Edits to a nanobody against a bacterial NAD(P)H-dependent oxidoreductase

The target is an NAD(P)H-dependent oxidoreductase from Bacteria, and the binder is a nanobody.

Target sequence: MEEKVLVISGHPDLSQSFANKIILEELQTRLPNAILVYLDKLYRNYQINVEMEQQRLEEADIIVLQFPFFWYGIPALMKKWMEDVFIHGFSHGSTGNKLSGKKLIISFTSGAPEHLYQHGESQNYTIDEFLYPLKQFSNLCGMKWQGYVYSGGLSYQSRHDNEKLKLMQEKAISHAEKLADQILISLK

Starting nanobody, with each chain numbered sequentially: EVQLVESGGGLVQPGGSLRLSCAASGRIDSDRPMGWYRQAPGKGRELVAGIRASGRGFGYADSVKGRFTISRDNAKNTLYLQMNSLRPEDTAVYYCAFPGSIEIVVVGPKYFYWGQGTLVTVSS

A model of the two together, with the target as the first chain:
Amino acid sequence: MEEKVLVISGHPDLSQSFANKIILEELQTRLPNAILVYLDKLYRNYQINVEMEQQRLEEADIIVLQFPFFWYGIPALMKKWMEDVFIHGFSHGSTGNKLSGKKLIISFTSGAPEHLYQHGESQNYTIDEFLYPLKQFSNLCGMKWQGYVYSGGLSYQSRHDNEKLKLMQEKAISHAEKLADQILISLK
Amino acid sequence: EVQLVESGGGLVQPGGSLRLSCAASGRIDSDRPMGWYRQAPGKGRELVAGIRASGRGFGYADSVKGRFTISRDNAKNTLYLQMNSLRPEDTAVYYCAFPGSIEIVVVGPKYFYWGQGTLVTVSS
Repeated sequence: MEEKVLVISGHPDLSQSFANKIILEELQTRLPNAILVYLDKLYRNYQINVEMEQQRLEEADIIVLQFPFFWYGIPALMKKWMEDVFIHGFSHGSTGNKLSGKKLIISFTSGAPEHLYQHGESQNYTIDEFLYPLKQFSNLCGMKWQGYVYSGGLSYQSRHDNEKLKLMQEKAISHAEKLADQILISLK
Repeated sequence: EVQLVESGGGLVQPGGSLRLSCAASGRIDSDRPMGWYRQAPGKGRELVAGIRASGRGFGYADSVKGRFTISRDNAKNTLYLQMNSLRPEDTAVYYCAFPGSIEIVVVGPKYFYWGQGTLVTVSS
């Protein structure tokens, strides 16, 4: 049985992205059968086609959320998609089991370096702690949390420094490799 | 419309070499990665190697690392796969794939142009 992979890109303007654009492009080549949905291209006006998105989710076996870490969470466009699509009677509630058993992978990037996400550092909390809301979202919907892939230090502001740009490119490529591997493991 | 023609497959003994070619005609988006894929009997299609616009190969399957090399000739609009030290488990139909030149908001398998494939048989 061939499991279906759905990747939701939550960056609000991928043309202004460095890391997320590279990650999605690499993933597309590595997993040519995956369905990649670019919310910024579909829903520039933030008006979500709920029925269409619900149909995509019902057909998927593995759901991947790809996004930059904006204000310690998912970007506004992805949040709008989540709030409009994941409604009572579809994703949760006594009659809402359409996502039960589906696998969820979280894939995200931050401008701040990884080491700052510790107690006593400038971000004060670990990445695991910042993900508790998404983990609970997964639990409420009956989805199977598969973990996450995370890379920090991917600042768009550094794109003008040639040496930092090369390092960020390699890091984004490495991130995509890890994400593809985790998707393939989850397909089993 | 894009047409892709793979060539260079055939029957080879273990340890042998083959060079696959994929010629593209029509408009392609040469700024996006391209790739060679393979499908063994009874198995799904897997990436063998990708190549970036720069000519840098990536994503080599673990089973082919050090034996296979992807390359491209932009003047001829052609993609190559050099396969050395071939093994019976490399037996498969090999496909090249190019992403379409039209920007799309949802990407899936029907948004790639695929060739018809070239069979490689490695007989022990």

Every structure, contact and change in binding described here is computed, and none has been measured in the laboratory.

1. Think of isoleucine 104 to valine, in CDR3, as a predicted upgrade to binding. The edit is carried forward. The old side chain only grazes the target's Tyr38 and Lys41, and the smaller valine does the same. The one new contact lies elsewhere, where the backbone of the binder's Arg45 hydrogen-bonds to the target's Asn33. Nothing at position 104 itself accounts for the gain, though trimming a side chain that does little at the interface evidently carries no predicted cost.

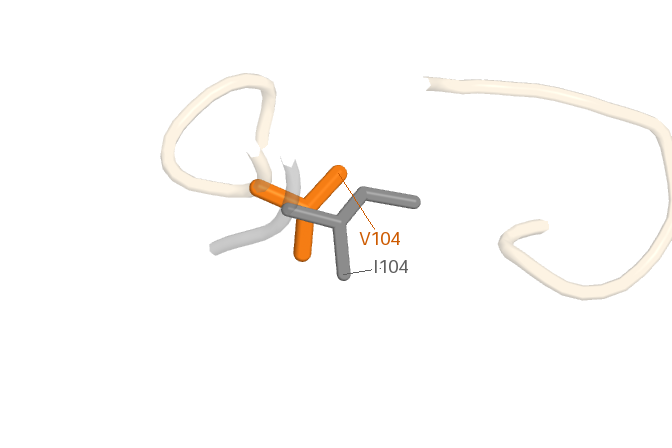
Close-up of isoleucine 104 to valine, with the old side chain in gray, the new one in orange and target residues in blue; no target residue is close enough to be drawn. Here and below, any dashes link polar atoms that lie close in one sampled model; only those that persist from model to model count as bonds in the text.

2. Predicted affinity class for glycine 100 to asparagine plus proline 109 to serine, both in CDR3: compromised. The best design so far stays as it was. Gly100 starts out just touching the target's Gln28, and Asn100 has no lasting contact. Pro109 rests against the target's Asn33, whereas Ser109 pairs backbone to backbone with the target's Pro32. That new hydrogen bond does not rescue the mutant. Losing the nonpolar proline surface may contribute, but the two edits come together and the blame cannot be divided.

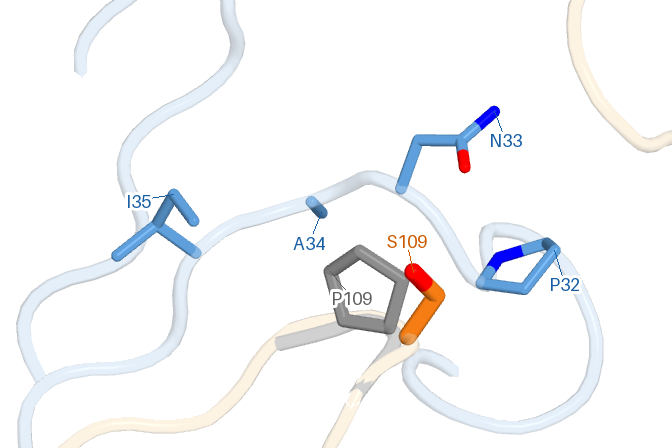
Close-up of proline 109 to serine, with the target's Pro32, Asn33, Ala34 and Ile35 drawn.

3. Lysine 110 to alanine, in CDR3, yields a binder that, compared to the best design so far, is predicted to grip the target about as firmly. It is not carried forward. Neither side chain has a lasting contact with the target, so the flat result is easy to accept: removing a long, charged side chain that holds nothing should change little.

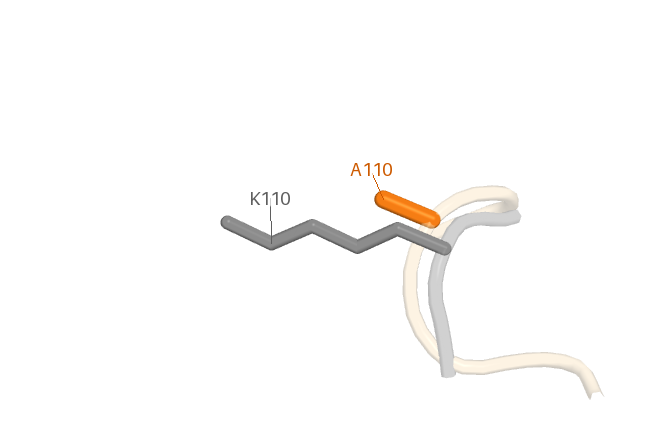
Close-up of lysine 110 to alanine; no target residue is close enough to be drawn.

4. For proline 99 to isoleucine, in CDR3, predicted binding to the target is far lower. The edit is dropped. Pro99 lies against the target's Gln28 and Thr29. With isoleucine, the model no longer settles on a trustworthy placement of the binder, so there are no new contacts to read. Isoleucine is also nonpolar, which suggests that proline's rigidity matters here more than its greasiness.

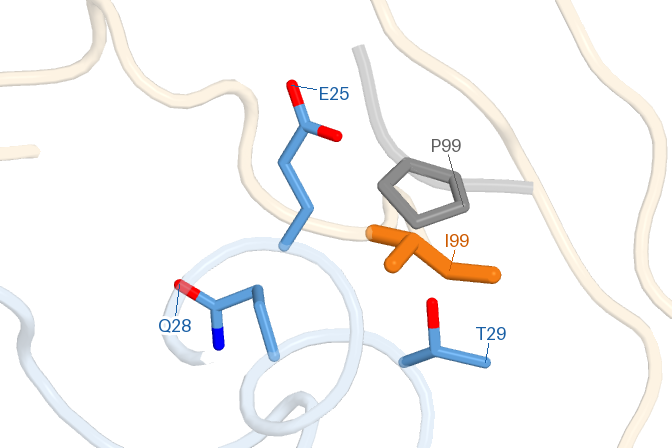
Close-up of proline 99 to isoleucine, with the target's Glu25, Gln28 and Thr29 drawn.

5. After phenylalanine 112 to tyrosine, in CDR3, the predicted affinity for the target is much lower. The best design so far is unchanged. Phe112 sits against the target's Gln28 and Pro32. Tyr112 keeps both neighbors and adds a side-chain hydrogen bond to the backbone of Gln28, so on contacts alone it looks like the better residue. One possible reason for the drop is that the added hydroxyl is polar, and burying it may cost more than the new bond repays.

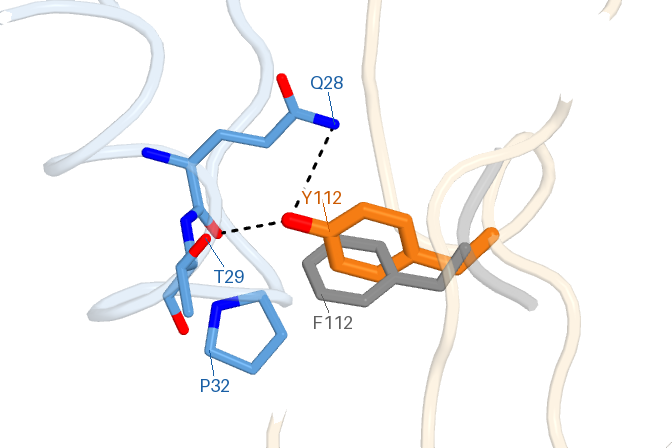
Close-up of phenylalanine 112 to tyrosine, with the target's Gln28, Thr29 and Pro32 drawn.

6. Think of isoleucine 28 to threonine, in CDR1, as an upgrade to predicted binding. The edit joins the best design so far. Neither the isoleucine nor the threonine has a lasting contact with the target, and no other contact changes. The interface therefore does not explain the gain. What can be said is that this position, which holds nothing on the target, tolerates a smaller and more polar side chain.

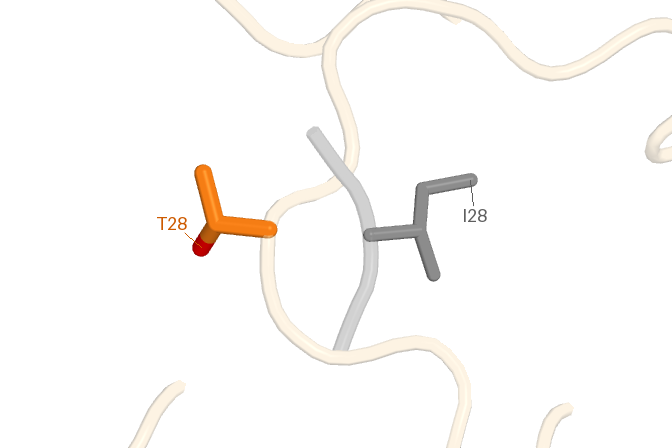
Close-up of isoleucine 28 to threonine, with the old binder laid onto the new pose; no target residue is close enough to be drawn.

7. Predicted affinity class for phenylalanine 58 to leucine, in CDR2, plus phenylalanine 112 to tryptophan, in CDR3: severely compromised. Neither edit is kept. Phe58 lies against the target's Thr29 and Arg30; Leu58 stays on Thr29, and its backbone hydrogen-bonds to Arg30. Trp112 keeps Phe112's contacts with Gln28 and Pro32 and reaches Thr29 as well. The contact list looks no poorer, so it does not explain the large drop. An aromatic ring lost at 58 and a bulkier one at 112 are both plausible causes, and this mutant cannot separate them.

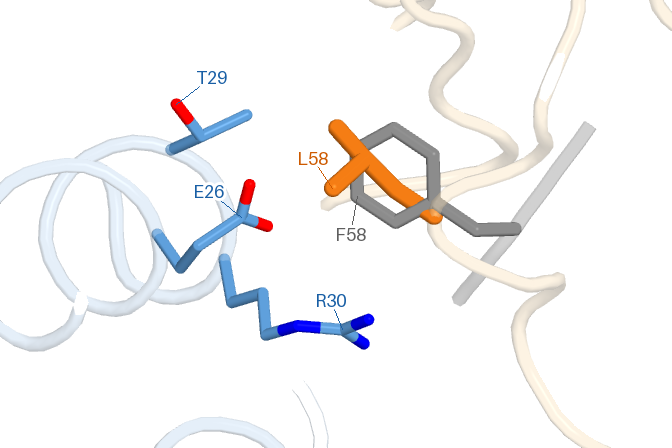
Close-up of phenylalanine 58 to leucine, with the target's Glu26, Thr29 and Arg30 drawn.

8. Arginine 32 to leucine, in CDR1, yields a binder that, compared to the best design so far, is predicted to grip the target less firmly. Arginine stays. Arg32 only skims the target's Gln28, and Leu32 has no lasting contact at all. The binder's Ile102 also comes away from the target's Lys21. A likely reason is that leucine, being nonpolar, has less to offer polar Gln28 than arginine does, even through a light touch.

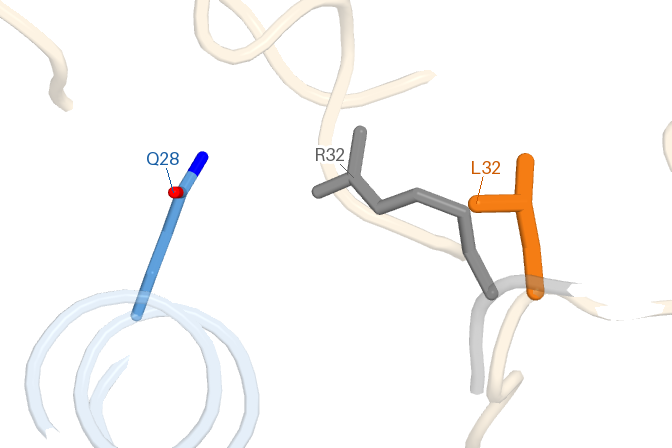
Close-up of arginine 32 to leucine, with the target's Gln28 drawn.

9. For proline 109 to valine, in CDR3, predicted binding to the target is lower. Proline is retained. The binder shifts on the target: Pro109 rests against Asn33, while Val109 only brushes Leu36 and Arg56. Glu103 gains a salt bridge with the target's Lys21, but Val105 loses its backbone pairing with Tyr38 and its contact with Leu42, and Val106 leaves Val37. Valine is nonpolar too, so polarity is not the issue; the loss of proline's stiffness may be.

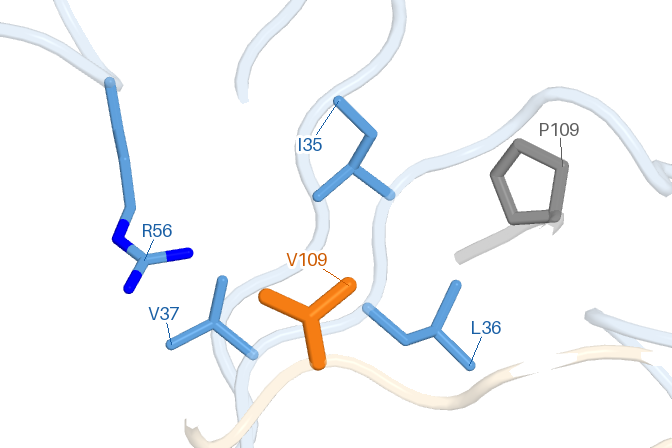
Close-up of proline 109 to valine, with the old binder laid onto the new pose and the target's Ile35, Leu36, Val37 and Arg56 drawn.

10. After lysine 110 to alanine plus tyrosine 111 to lysine, both in CDR3, the predicted affinity for the target is higher. Both edits are carried forward. Ala110 now rests on the target's Gln28, while position 111 has no lasting contact before or after. Nearby, Glu103 trades its salt bridge with the target's Lys41 for one with Lys21 and adds a backbone hydrogen bond to Lys41. Val105 gives up its backbone pairing with Tyr38 and its contact with Lys41, and lies against Tyr38 instead. Alanine 110 alone made little difference in an earlier background, so the gain may need lysine 111 or the pair, but lysine 111 is never tested by itself.

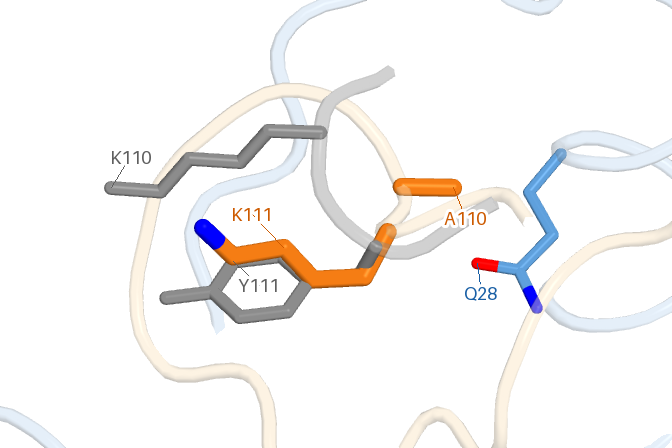
Close-up of lysine 110 to alanine and tyrosine 111 to lysine, with the old binder laid onto the new pose and the target's Gln28 drawn.

11. Think of glycine 108 to leucine, in CDR3, as a large predicted downgrade to binding. Glycine stays. Gly108 pairs backbone to backbone with the target's Leu36. Leu108 loses that pairing and settles against Val37 and Leu42 instead. The backbones of Ile102, Glu103 and Val105 also lose their hydrogen bonds to Lys41, though Phe112 gains contact with Gln28. The likely reason is size: glycine has no side chain to get between the two backbones, and leucine does.

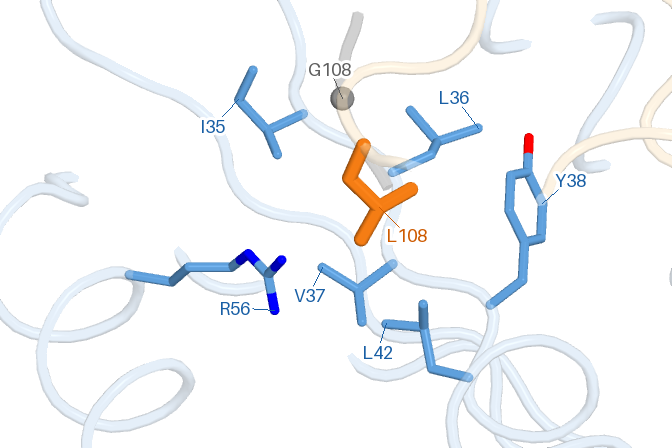
Close-up of glycine 108 to leucine, with the target's Ile35, Leu36, Val37, Tyr38, Leu42 and Arg56 drawn.

12. Predicted affinity class for isoleucine 102 to valine, in CDR3: compromised. Isoleucine remains. Ile102 touches the target's Leu14, Lys21, Glu25, Gln28 and Tyr38, and its backbone hydrogen-bonds to Lys41. Val102 keeps the backbone bond but loses Leu14 and Gln28. The shorter side chain probably just covers less of the target. The same swap at 104 was favorable, but that residue had little contact to lose.

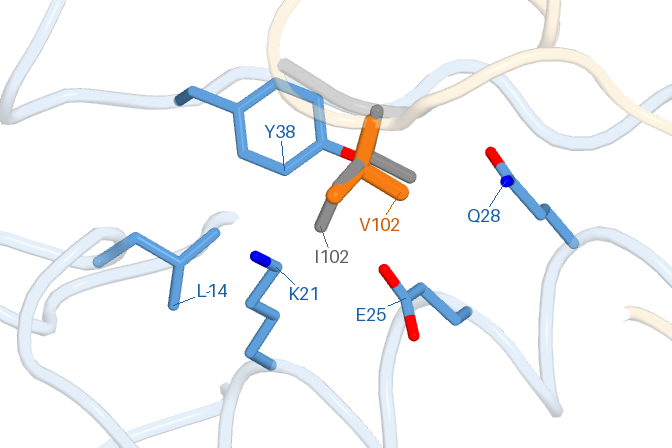
Close-up of isoleucine 102 to valine, with the target's Leu14, Lys21, Glu25, Gln28 and Tyr38 drawn.

13. Glutamate 103 to aspartate, in CDR3, yields a binder that, compared to the best design so far, is predicted to grip the target less firmly. The edit is discarded. Glu103 holds the target's Lys21 through a salt bridge, and its backbone hydrogen-bonds to Lys41. Asp103 keeps neither. Val105 recovers its backbone pairing with Tyr38, but Gly100 loses its backbone bond to Gln28. The charge is unchanged, so the shorter side chain, less able to reach the lysine, is the probable cause.

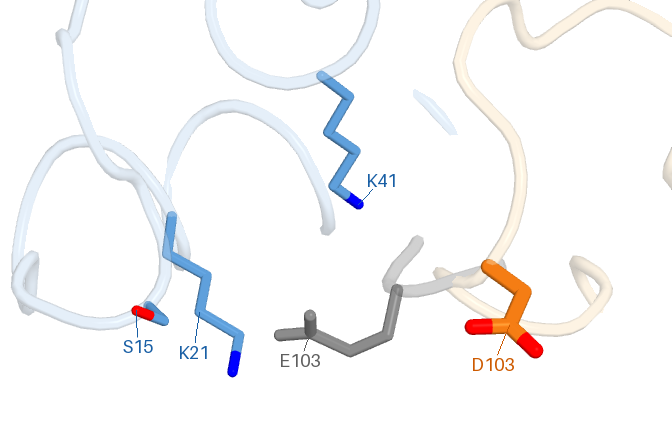
Close-up of glutamate 103 to aspartate, with the target's Ser15, Lys21 and Lys41 drawn.

14. For alanine 110 to isoleucine, in CDR3, predicted binding to the target is far lower. Alanine is kept. Ala110 rests on the target's Gln28. Ile110 touches Gln28 and Glu25, its backbone bonds to Gln28, and Arg32 gains a salt bridge with Glu25. Against this, Pro99 loses Gln28 and Thr29, and Gly100 loses its backbone bond to Gln28. The bulkier side chain seems to claim room that its neighbors were using.

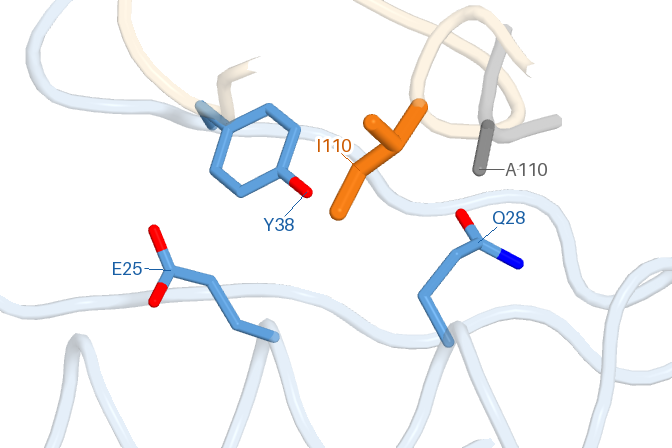
Close-up of alanine 110 to isoleucine, with the target's Glu25, Gln28 and Tyr38 drawn.

15. After serine 101 to glutamate, in CDR3, the predicted affinity for the target is higher. The edit is carried forward. Ser101 has no lasting contact, and Glu101 merely grazes the target's Gln28. Around it, Ile102 gains Leu24 and Glu103 gains Leu14 and Tyr38, while Glu103 gives up its salt bridge with Lys21 and both residues lose their backbone bonds to Lys41. With gains and losses so mixed, the contacts do not clearly explain the improvement.

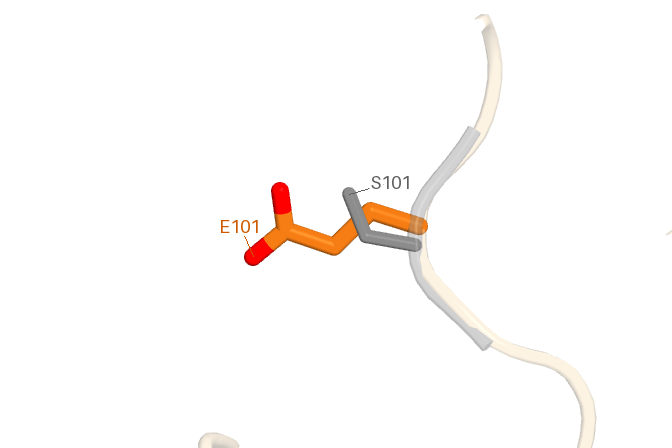
Close-up of serine 101 to glutamate; no target residue is close enough to be drawn.

16. Think of glycine 108 to aspartate, in CDR3, as a steep downgrade to predicted binding. Glycine stays again. The backbone pairing with the target's Leu36 disappears, and Asp108 ends up against Ile35. Gly100 loses its backbone bond to Gln28, and Glu103 leaves Leu14 and Tyr38. Bulk alone could explain this, as with leucine, and a negative charge beside a greasy isoleucine is unlikely to help.

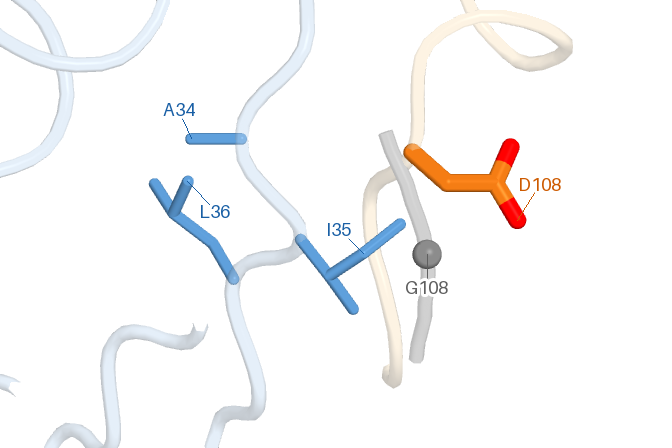
Close-up of glycine 108 to aspartate, with the target's Ala34, Ile35 and Leu36 drawn.

17. Predicted affinity class for glycine 108 to methionine, in CDR3: severely compromised. The edit is rejected. Met108 loses the backbone pairing with the target's Leu36 and just grazes Leu36 and Tyr38. Pro99 leaves Thr29, Ile102 leaves Lys21 and Glu103 leaves Leu14. Methionine is flexible and uncharged, yet it fares no better here, which again points to the presence of a side chain as the problem.

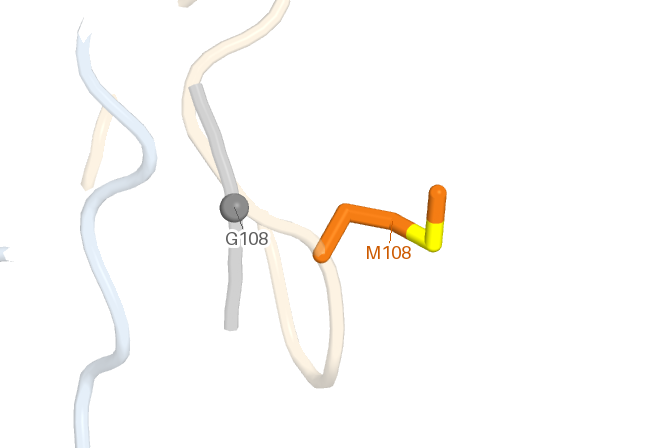
Close-up of glycine 108 to methionine, with the old binder laid onto the new pose; no target residue is close enough to be drawn.

The best design overall is the mutant from paragraph 15, which carries threonine 28, glutamate 101, valine 104, alanine 110 and lysine 111. Its predicted binding is far better than that of the starting nanobody.

Final nanobody sequence: EVQLVESGGGLVQPGGSLRLSCAASGRTDSDRPMGWYRQAPGKGRELVAGIRASGRGFGYADSVKGRFTISRDNAKNTLYLQMNSLRPEDTAVYYCAFPGEIEVVVVGPAKFYWGQGTLVTVSS

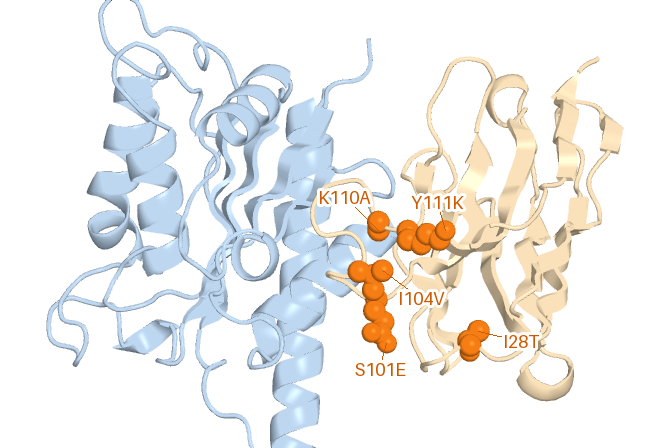
The whole final complex, with the target in pale blue, the binder in pale orange and the side chains that differ from the start shown as orange spheres.

What the predictions favor against this target is a CDR3 that lays its backbone along the strand around Leu36 and Tyr38 and fits small or rigid residues closely around it. Position 108 gives the clearest lesson: keep glycine, since leucine, aspartate and methionine all cost the pairing with Leu36 and a great deal of predicted affinity. Positions 99 and 109 favor proline. Isoleucine at 99 and valine at 109 both do worse, and so does serine at 109, though only alongside a second edit.

Facing the target's helix around Lys21 to Gln28, position 102 wants the full length of isoleucine, and 103 prefers glutamate to aspartate. The salt bridge from 103 to Lys21 is not essential, because the final design lacks it. Arginine suits 32 better than leucine. Position 110 should stay small: alanine is accepted, and isoleucine is heavily penalized. Phenylalanine is the safe choice at 112, since a hydroxyl there is costly; tryptophan also appears in a poor mutant, but beside a change at 58, so neither residue can be judged alone.

Away from close contact, changes at 28, 101 and 104 help for reasons the contacts leave open, and lysine 111 is supported only together with alanine 110. Tyr37, Leu47 and Arg52 also touch the target in the final model, but no edit tests them. The main things to avoid are bulk at 108 and 110, replacing the prolines, and trusting a new hydrogen bond by itself: tyrosine 112 and serine 109 each gain one in mutants that are predicted to bind worse.